# Exploring replacements in an antibody against a Picosynechococcus protein

The target was a protein annotated as an iron ABC transporter substrate-binding protein, from an unclassified Picosynechococcus. The sequence used may represent a single domain.

Target sequence: MANITYVPANKDVIAADGANLREKALQNGVDLYTFGGKLMNCGGVGQCGTCIVEILEGMENLSPKTDFEERRLKRKPPTYRLACQTLAHGDVVVKTKP

The binder was an antibody Fv, comprising the variable domains of a heavy chain (HC) and a light chain (LC).

Starting sequences: VH: QVQLVQSGAEVKKPGASVKVSCKAFGYISDDYFIHWVRQAPGQGLEWVGWILMSTGKTKYAQKFQGRVTMTRDTSISTAYMELSRLRSDDTAVYYCARDDVFPEQDLSIVWGQGTMVTVSS VL: DIQMTQSPSSVSASVGDRVTIACRASQDIIKLLNWYQQRPGKAPQLLIYAADKLASGVPSRFSGSGSGTDFTLTINSLQPEDFATYYCQQTYSSVRTFGGGTKLEIK

Backbone model:
Amino acid sequence: MANITYVPANKDVIAADGANLREKALQNGVDLYTFGGKLMNCGGVGQCGTCIVEILEGMENLSPKTDFEERRLKRKPPTYRLACQTLAHGDVVVKTKP
Amino acid sequence: QVQLVQSGAEVKKPGASVKVSCKAFGYISDDYFIHWVRQAPGQGLEWVGWILMSTGKTKYAQKFQGRVTMTRDTSISTAYMELSRLRSDDTAVYYCARDDVFPEQDLSIVWGQGTMVTVSS
Amino acid sequence: DIQMTQSPSSVSASVGDRVTIACRASQDIIKLLNWYQQRPGKAPQLLIYAADKLASGVPSRFSGSGSGTDFTLTINSLQPEDFATYYCQQTYSSVRTFGGGTKLEIK
Repeated sequence: MANITYVPANKDVIAADGANLREKALQNGVDLYTFGGKLMNCGGVGQCGTCIVEILEGMENLSPKTDFEERRLKRKPPTYRLACQTLAHGDVVVKTKP
Repeated sequence: QVQLVQSGAEVKKPGASVKVSCKAFGYISDDYFIHWVRQAPGQGLEWVGWILMSTGKTKYAQKFQGRVTMTRDTSISTAYMELSRLRSDDTAVYYCARDDVFPEQDLSIVWGQGTMVTVSS
Repeated sequence: DIQMTQSPSSVSASVGDRVTIACRASQDIIKLLNWYQQRPGKAPQLLIYAADKLASGVPSRFSGSGSGTDFTLTINSLQPEDFATYYCQQTYSSVRTFGGGTKLEIK
């Protein structure tokens, strides 16, 4: 089980091991997208890079960065992930719209 | 401006519990973590755990699992750390430290003044 | 838990010297490492975060480097106020761990 906490929305989501951060956010009414991202998002297929989140706690519990994430986020701090490409295998605290 | 003020020194016997408080001044938001760090006399720093003030979510070092409880009261911007079944090697200064979810610029961490807890028979 | 090993445990140096302190993690922590300074009788203060970024108000004579498992704090041109104990801390895991500390003493 993975406890996914979204901030600042302050939503605690208990999910199965390997839960997708984007899918769980949307299922629980957590807004991931800026205005521009809402216009350009790719529906979660990981091609557009608009679902950026910051991992505040639980980096060790996440799936490895994908090659796409490495390219898209190379100028961002190492705690930045694409929610649509990130699976949670344990507890995590996720900052939306960093 | 931003300040953490901790409760006063405590003297306890082995087997007792202690509850240390950490009050934040100058805040209007609960979007921060409070970390607890202890330091035995003449020793290094030891991380105890954190609490996310906005949700009450906690994480503890394995060494303290089952003996430590971190809580908060957001109405008075105060975090608490309670340590039970005290033993002499729990004698230390206990610090709280604030880590913001939304830092203004360069990262900065605010520390409390420390609370001495002495465990002796 | 991730083990953090600091070396040396103490170092003697003079004002104006260049001092280097090492920190090693038991696993890859990418660049998620902080350095703290603690003066006697005081709470620790953040010096460096994310391995190489200076915290607010920290003089430029302090610098950090490293990635993966091996990290270094460097003080260029040591000042009297720099005589303190220095700790590394990994922030990769939700369960934080500190190094054992390095005491910097006046020679």

Numbering runs sequentially along each chain, and binder residues carry an HC or LC label. The site on the target comprised strand residues N3, T5, V7, N10, L56, E57, V93 and K95, helical residues M59 and E60, and loop residues P8, G58, P78, T79 and D91.

All structures and binding outcomes here are predictions, with no experimental measurements behind them. Each candidate was built from, and compared with, the best design so far, called the incumbent.

## HC F33D + LC L32R + LC Y92I

HC F33 rested against target L56 and E57, LC L32 against M59, P78 and T79, and LC Y92 against M59 and E60. The predicted affinity conferred by these replacements trailed far behind that of the starting design, which remained the incumbent.

No reliable binding pose emerged. Putting charges into two hydrophobic contacts, one beside acidic target E57, may have been costly, but the three effects could not be separated.

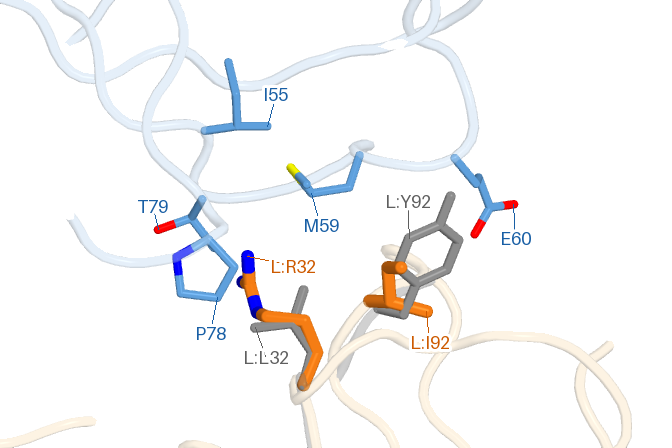
LC L32R and LC Y92I are overlaid on the earlier pose near target M59, E60, P78 and T79, with old side chains gray, new ones orange and target residues blue. Dashes in these pictures mark polar contacts in a single prediction; the text follows the consensus of the predictions, so the two can differ.

## HC K57W + LC S94H

HC K57 hydrogen-bonded to target N3 and T5 and lay against V93, while LC S94 hydrogen-bonded to the G58 backbone and to E60. Bearing both replacements, the binder was predicted to bind far less strongly.

The antibody could not be placed with confidence. Bulky rings may have fitted poorly where smaller or more flexible side chains had supplied hydrogen bonds.

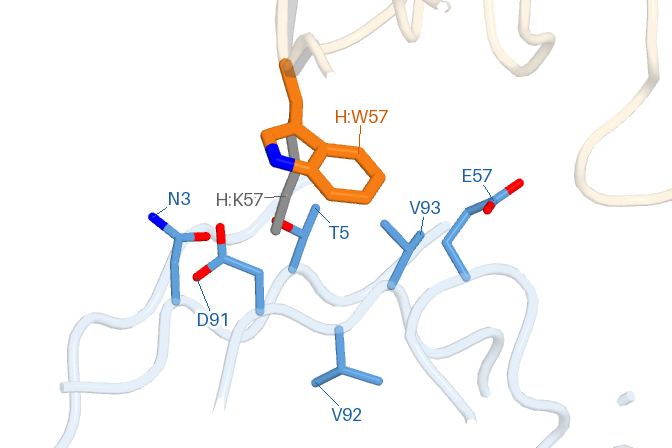
HC K57W is overlaid on the earlier pose near target N3, T5 and V93.

## HC F102L + HC D106H + LC S93A

HC F102 packed against target P8 and K95, HC D106 had no stable contact, and LC S93 hydrogen-bonded to E60. The predicted consequence was roughly preserved binding, and the incumbent stayed.

Neither new HC residue engaged the target, and LC A93 only grazed E60. The lost contacts may have been dispensable, although compensation among the replacements was possible.

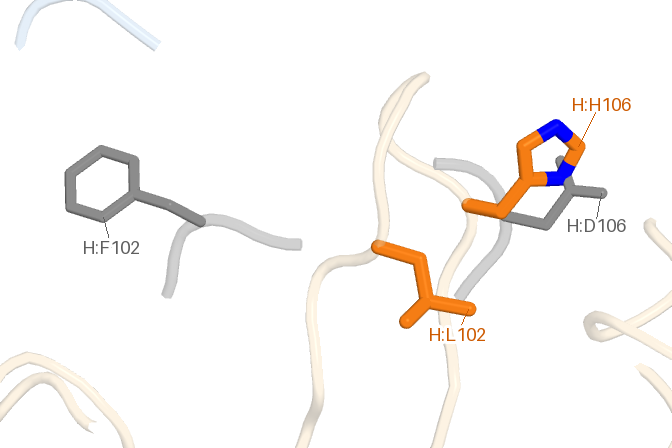
HC F102L and HC D106H are shown with the earlier binder overlaid on the new pose.

## HC D99R

HC D99, in CDR-H3, made no lasting contact with the target. The predicted affinity conferred by HC D99R far exceeded that of the incumbent, and this candidate took its place.

The arginine formed a salt bridge with target E57 and a hydrogen bond to the L56 backbone, although LC I30 lost contact with P78. A long, positive side chain probably reached partners that the short, negative aspartate could neither reach nor complement.

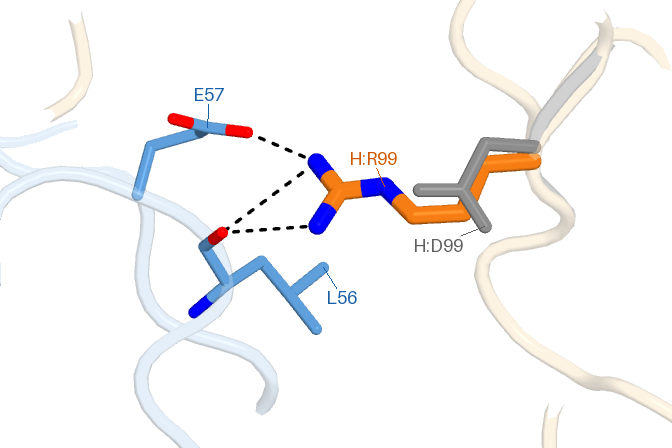
HC D99R is shown beside target L56 and E57.

## HC I28N + HC E104P

Neither HC I28 nor HC E104 touched the target consistently. With both replacements, the binder was expected to bind more strongly, and it became the incumbent.

The new residues also lacked stable contacts, so the contacts did not explain the gain. Proline might have stiffened CDR-H3, but neither replacement was tested alone.

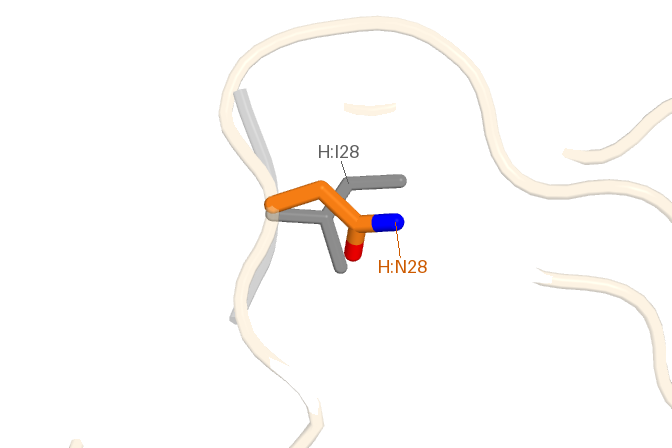
HC I28N is shown with no target residue close enough to draw.

## HC F33I

HC F33 lay against target L56 and E57. The computed consequence of HC F33I was weakened binding, so phenylalanine stayed.

Isoleucine still touched both residues, but HC R99 gave up its bonds to target L56 and E57 and paired with E54. LC L32 lost target T79, while LC A50 gained packing against P78 and LC Y92 a backbone hydrogen bond with E60. The aromatic ring may have helped hold the arginine in its more favorable arrangement.

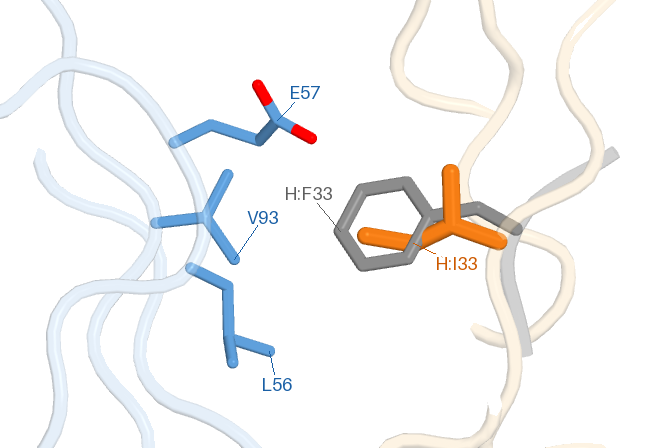
HC F33I is shown with target L56, E57 and V93.

## HC R99E

HC R99 bonded to target E57 and the L56 backbone. The modelled affinity conferred by HC R99E fell far below that of the incumbent, which was retained.

Both bonds disappeared, and glutamate placed a negative charge near target E57. Lost attraction and added repulsion likely outweighed the restored contact between LC I30 and target P78.

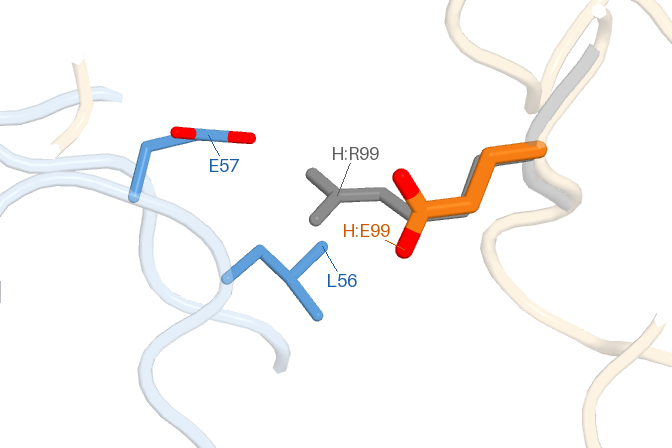
HC R99E is shown beside target L56 and E57.

## HC D31N + HC R99E + HC L107I

HC D31 brushed target P8 and N10, HC R99 engaged L56 and E57, and HC L107 had no persistent contact. Carrying these replacements, the binder was predicted to bind less strongly and was set aside.

HC N31 remained a marginal contact, HC I107 made none, and HC E99 again sat near target E57, the likeliest source of the penalty. LC I30 regained target P78, while LC L32 lost M59 and P78. These contacts did not explain why the decline was milder than with HC R99E alone.

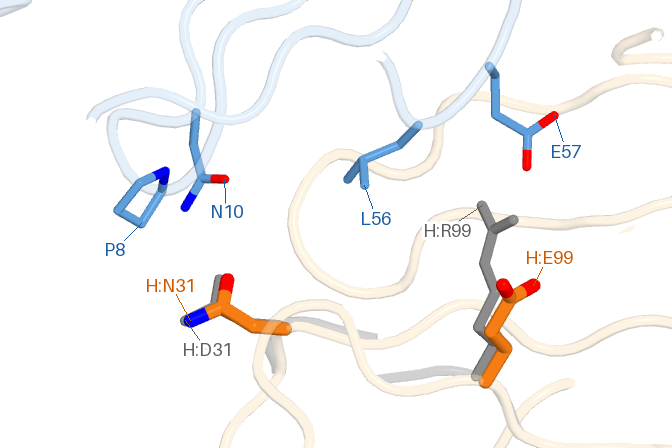
HC R99E and HC D31N are shown with target P8, N10, L56 and E57.

## HC W50N + LC Y92I

HC W50 packed against and hydrogen-bonded to target E57, and LC Y92 covered M59 and E60. The predicted consequence was greatly weakened binding, leaving the incumbent in place.

No dependable pose was obtained. Removing two aromatic rings probably cost substantial packing surface, though neither could be blamed individually.

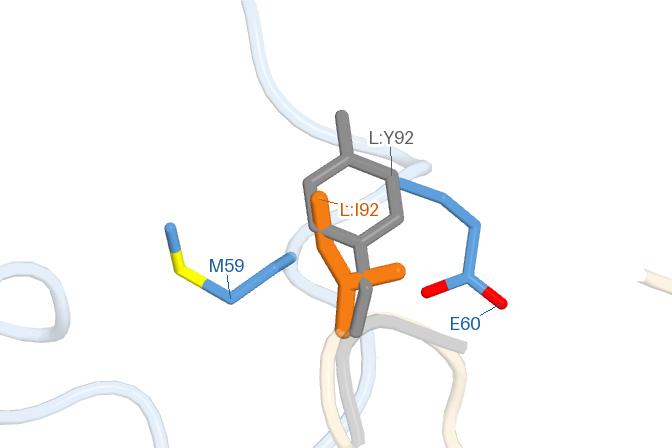
LC Y92I is overlaid on the earlier pose beside target M59 and E60.

## HC V101L + LC L32W

HC V101 touched target L56 and K95, with its backbone hydrogen-bonded to K95. LC L32 met target M59, P78 and T79. The predicted affinity conferred by the pair trailed the incumbent's by a wide margin, and neither was kept.

HC L101 retained the hydrogen bond but traded packing against target K95 for V7. LC W32 lost target P78, and LC Y92 lost M59. Both replacements remained hydrophobic, which suggested a problem of size or shape.

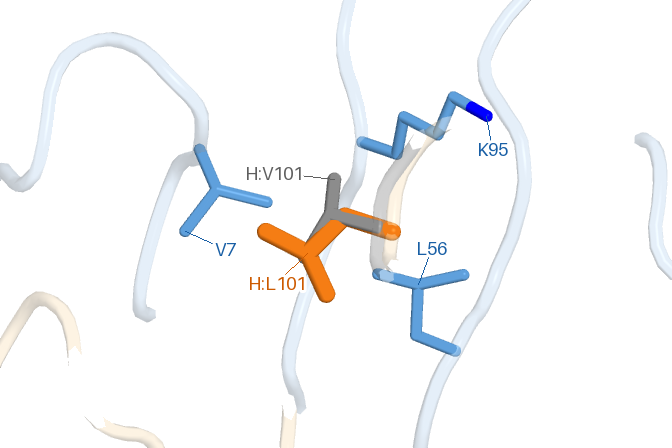
HC V101L is shown with target V7, L56 and K95.

## HC L52V + HC T55S

HC L52 lightly touched target T5, V7 and V93, and HC T55 leaned on N10. Bearing these replacements, the binder was computed to bind far less strongly, so the incumbent held.

The binding pose was uncertain. Each side chain lost only one carbon, so a close fit in CDR-H2 may have mattered more than its modest contacts suggested.

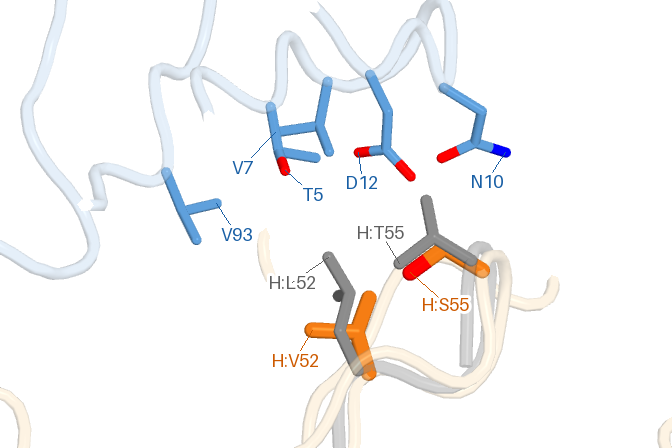
HC T55S and HC L52V are shown with target T5, V7, N10 and V93.

## HC P103L

HC P103 just reached target K95. The expected consequence of HC P103L was essentially preserved binding, and the incumbent was unchanged.

Leucine made no stable contact, suggesting that the proline's glancing one contributed little.

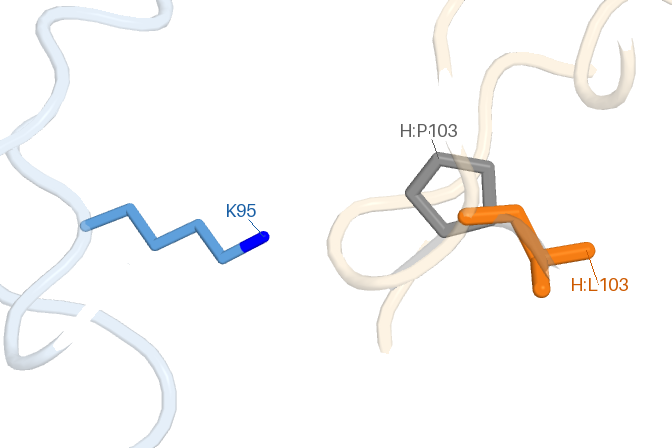
HC P103L is shown near target K95.

## HC L52W + HC R99S + LC S94P

HC L52 skimmed target T5, V7 and V93, and HC R99 bonded to L56 and E57. LC S94 by now hydrogen-bonded to target E57 as well as G58 and E60. The predicted affinity conferred by this trio lagged far behind the incumbent's, and the candidate was dropped.

The complex could not be modelled reliably. Any of the three could have contributed: tryptophan added bulk, serine removed a positive charge, and proline lacked both a hydroxyl and a backbone NH.

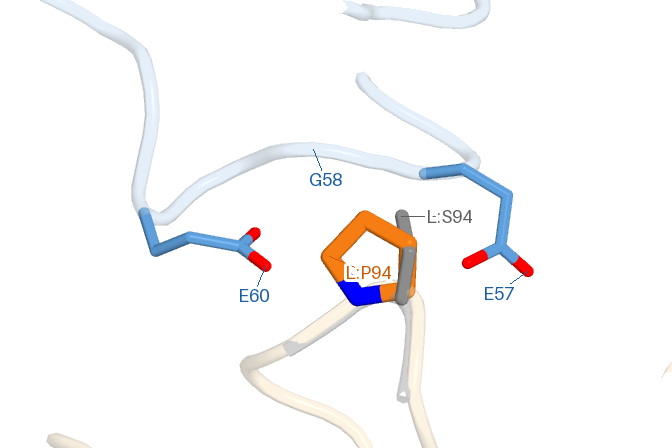
LC S94P is overlaid on the earlier pose near target E57, G58 and E60.

## HC I34M

HC I34 had no consistent target contact. Bearing HC I34M, the binder was predicted to bind with about unchanged strength, and the incumbent remained.

Methionine did not engage the target either, and the hydrophobic exchange was apparently tolerated.

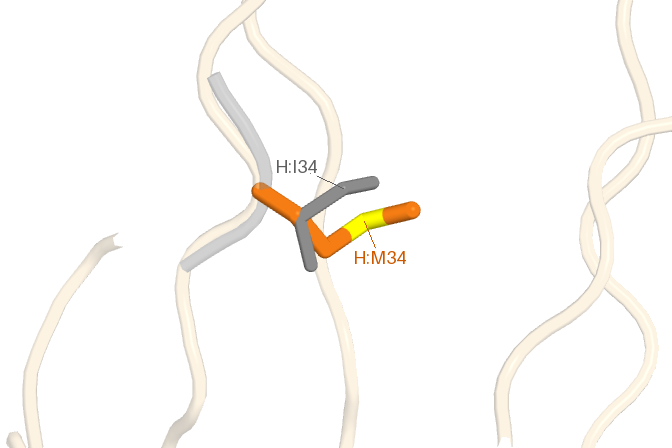
HC I34M is shown with no target residue close enough to draw.

## HC D31Y + HC I34M + HC P103L

HC D31 grazed target P8 and N10, HC I34 made no lasting contact, and HC P103 brushed K95. The predicted consequence was strengthened binding, and the candidate became the incumbent.

HC Y31 packed against target P8 and N10 and hydrogen-bonded to N10 and the P8 backbone. HC M34 and HC L103 made no stable contacts, and HC K57 lost its bond to the target N3 backbone. Because the other two replacements had each been neutral alone, tyrosine probably supplied the gain by combining a broad ring with hydrogen-bonding capacity.

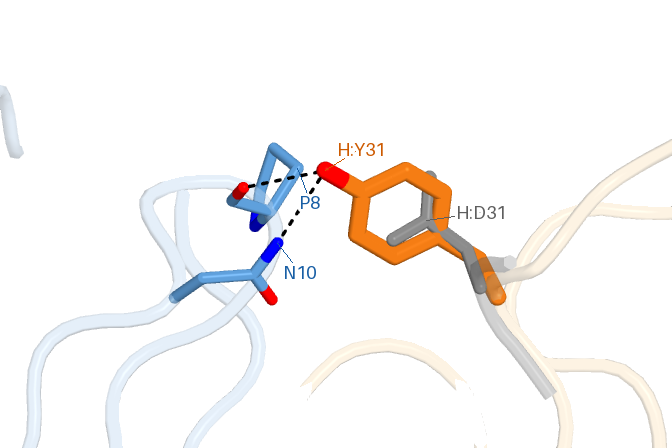
HC D31Y is shown beside target P8 and N10.

## The resulting design

The best design carried HC I28N + HC D31Y + HC I34M + HC D99R + HC P103L + HC E104P. It was predicted to bind far more strongly than the starting antibody, with a confidently modelled interface.

Final sequences: VH: QVQLVQSGAEVKKPGASVKVSCKAFGYNSDYYFMHWVRQAPGQGLEWVGWILMSTGKTKYAQKFQGRVTMTRDTSISTAYMELSRLRSDDTAVYYCARRDVFLPQDLSIVWGQGTMVTVSS VL: DIQMTQSPSSVSASVGDRVTIACRASQDIIKLLNWYQQRPGKAPQLLIYAADKLASGVPSRFSGSGSGTDFTLTINSLQPEDFATYYCQQTYSSVRTFGGGTKLEIK

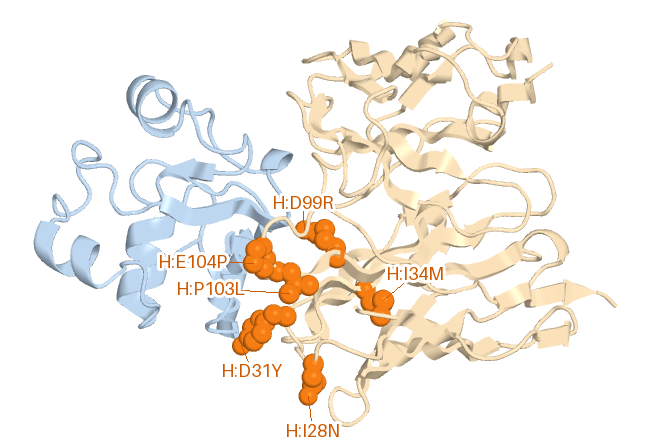
The whole complex is shown with the target pale blue, the binder pale orange and side chains that differ from the start as orange spheres.

## What the predictions favored

The clearest preference was for arginine at HC 99, whose length and positive charge suited target E57 and the L56 backbone. HC F33, HC W50, LC S94 and LC R96 also surrounded that glutamate. Acidic residues at HC 99 and isoleucine at HC 33 were disfavored. Near target P8 and N10, the predictions appeared to favor tyrosine at HC 31.

Evidence from combined replacements, and thus less certain, favored keeping aromatics at HC 50 and LC 92, moderately sized aliphatic residues at HC 52, HC 101 and LC 32, threonine at HC 55, and the hydrogen-bonding HC K57 and LC S94. HC 34 and HC 103 tolerated change, as HC 102, HC 106 and LC 93 did together. Overall, the predictions favored adding complementary side chains at underused positions, while avoiding new charges, extra bulk or trimming where the interface already fitted closely.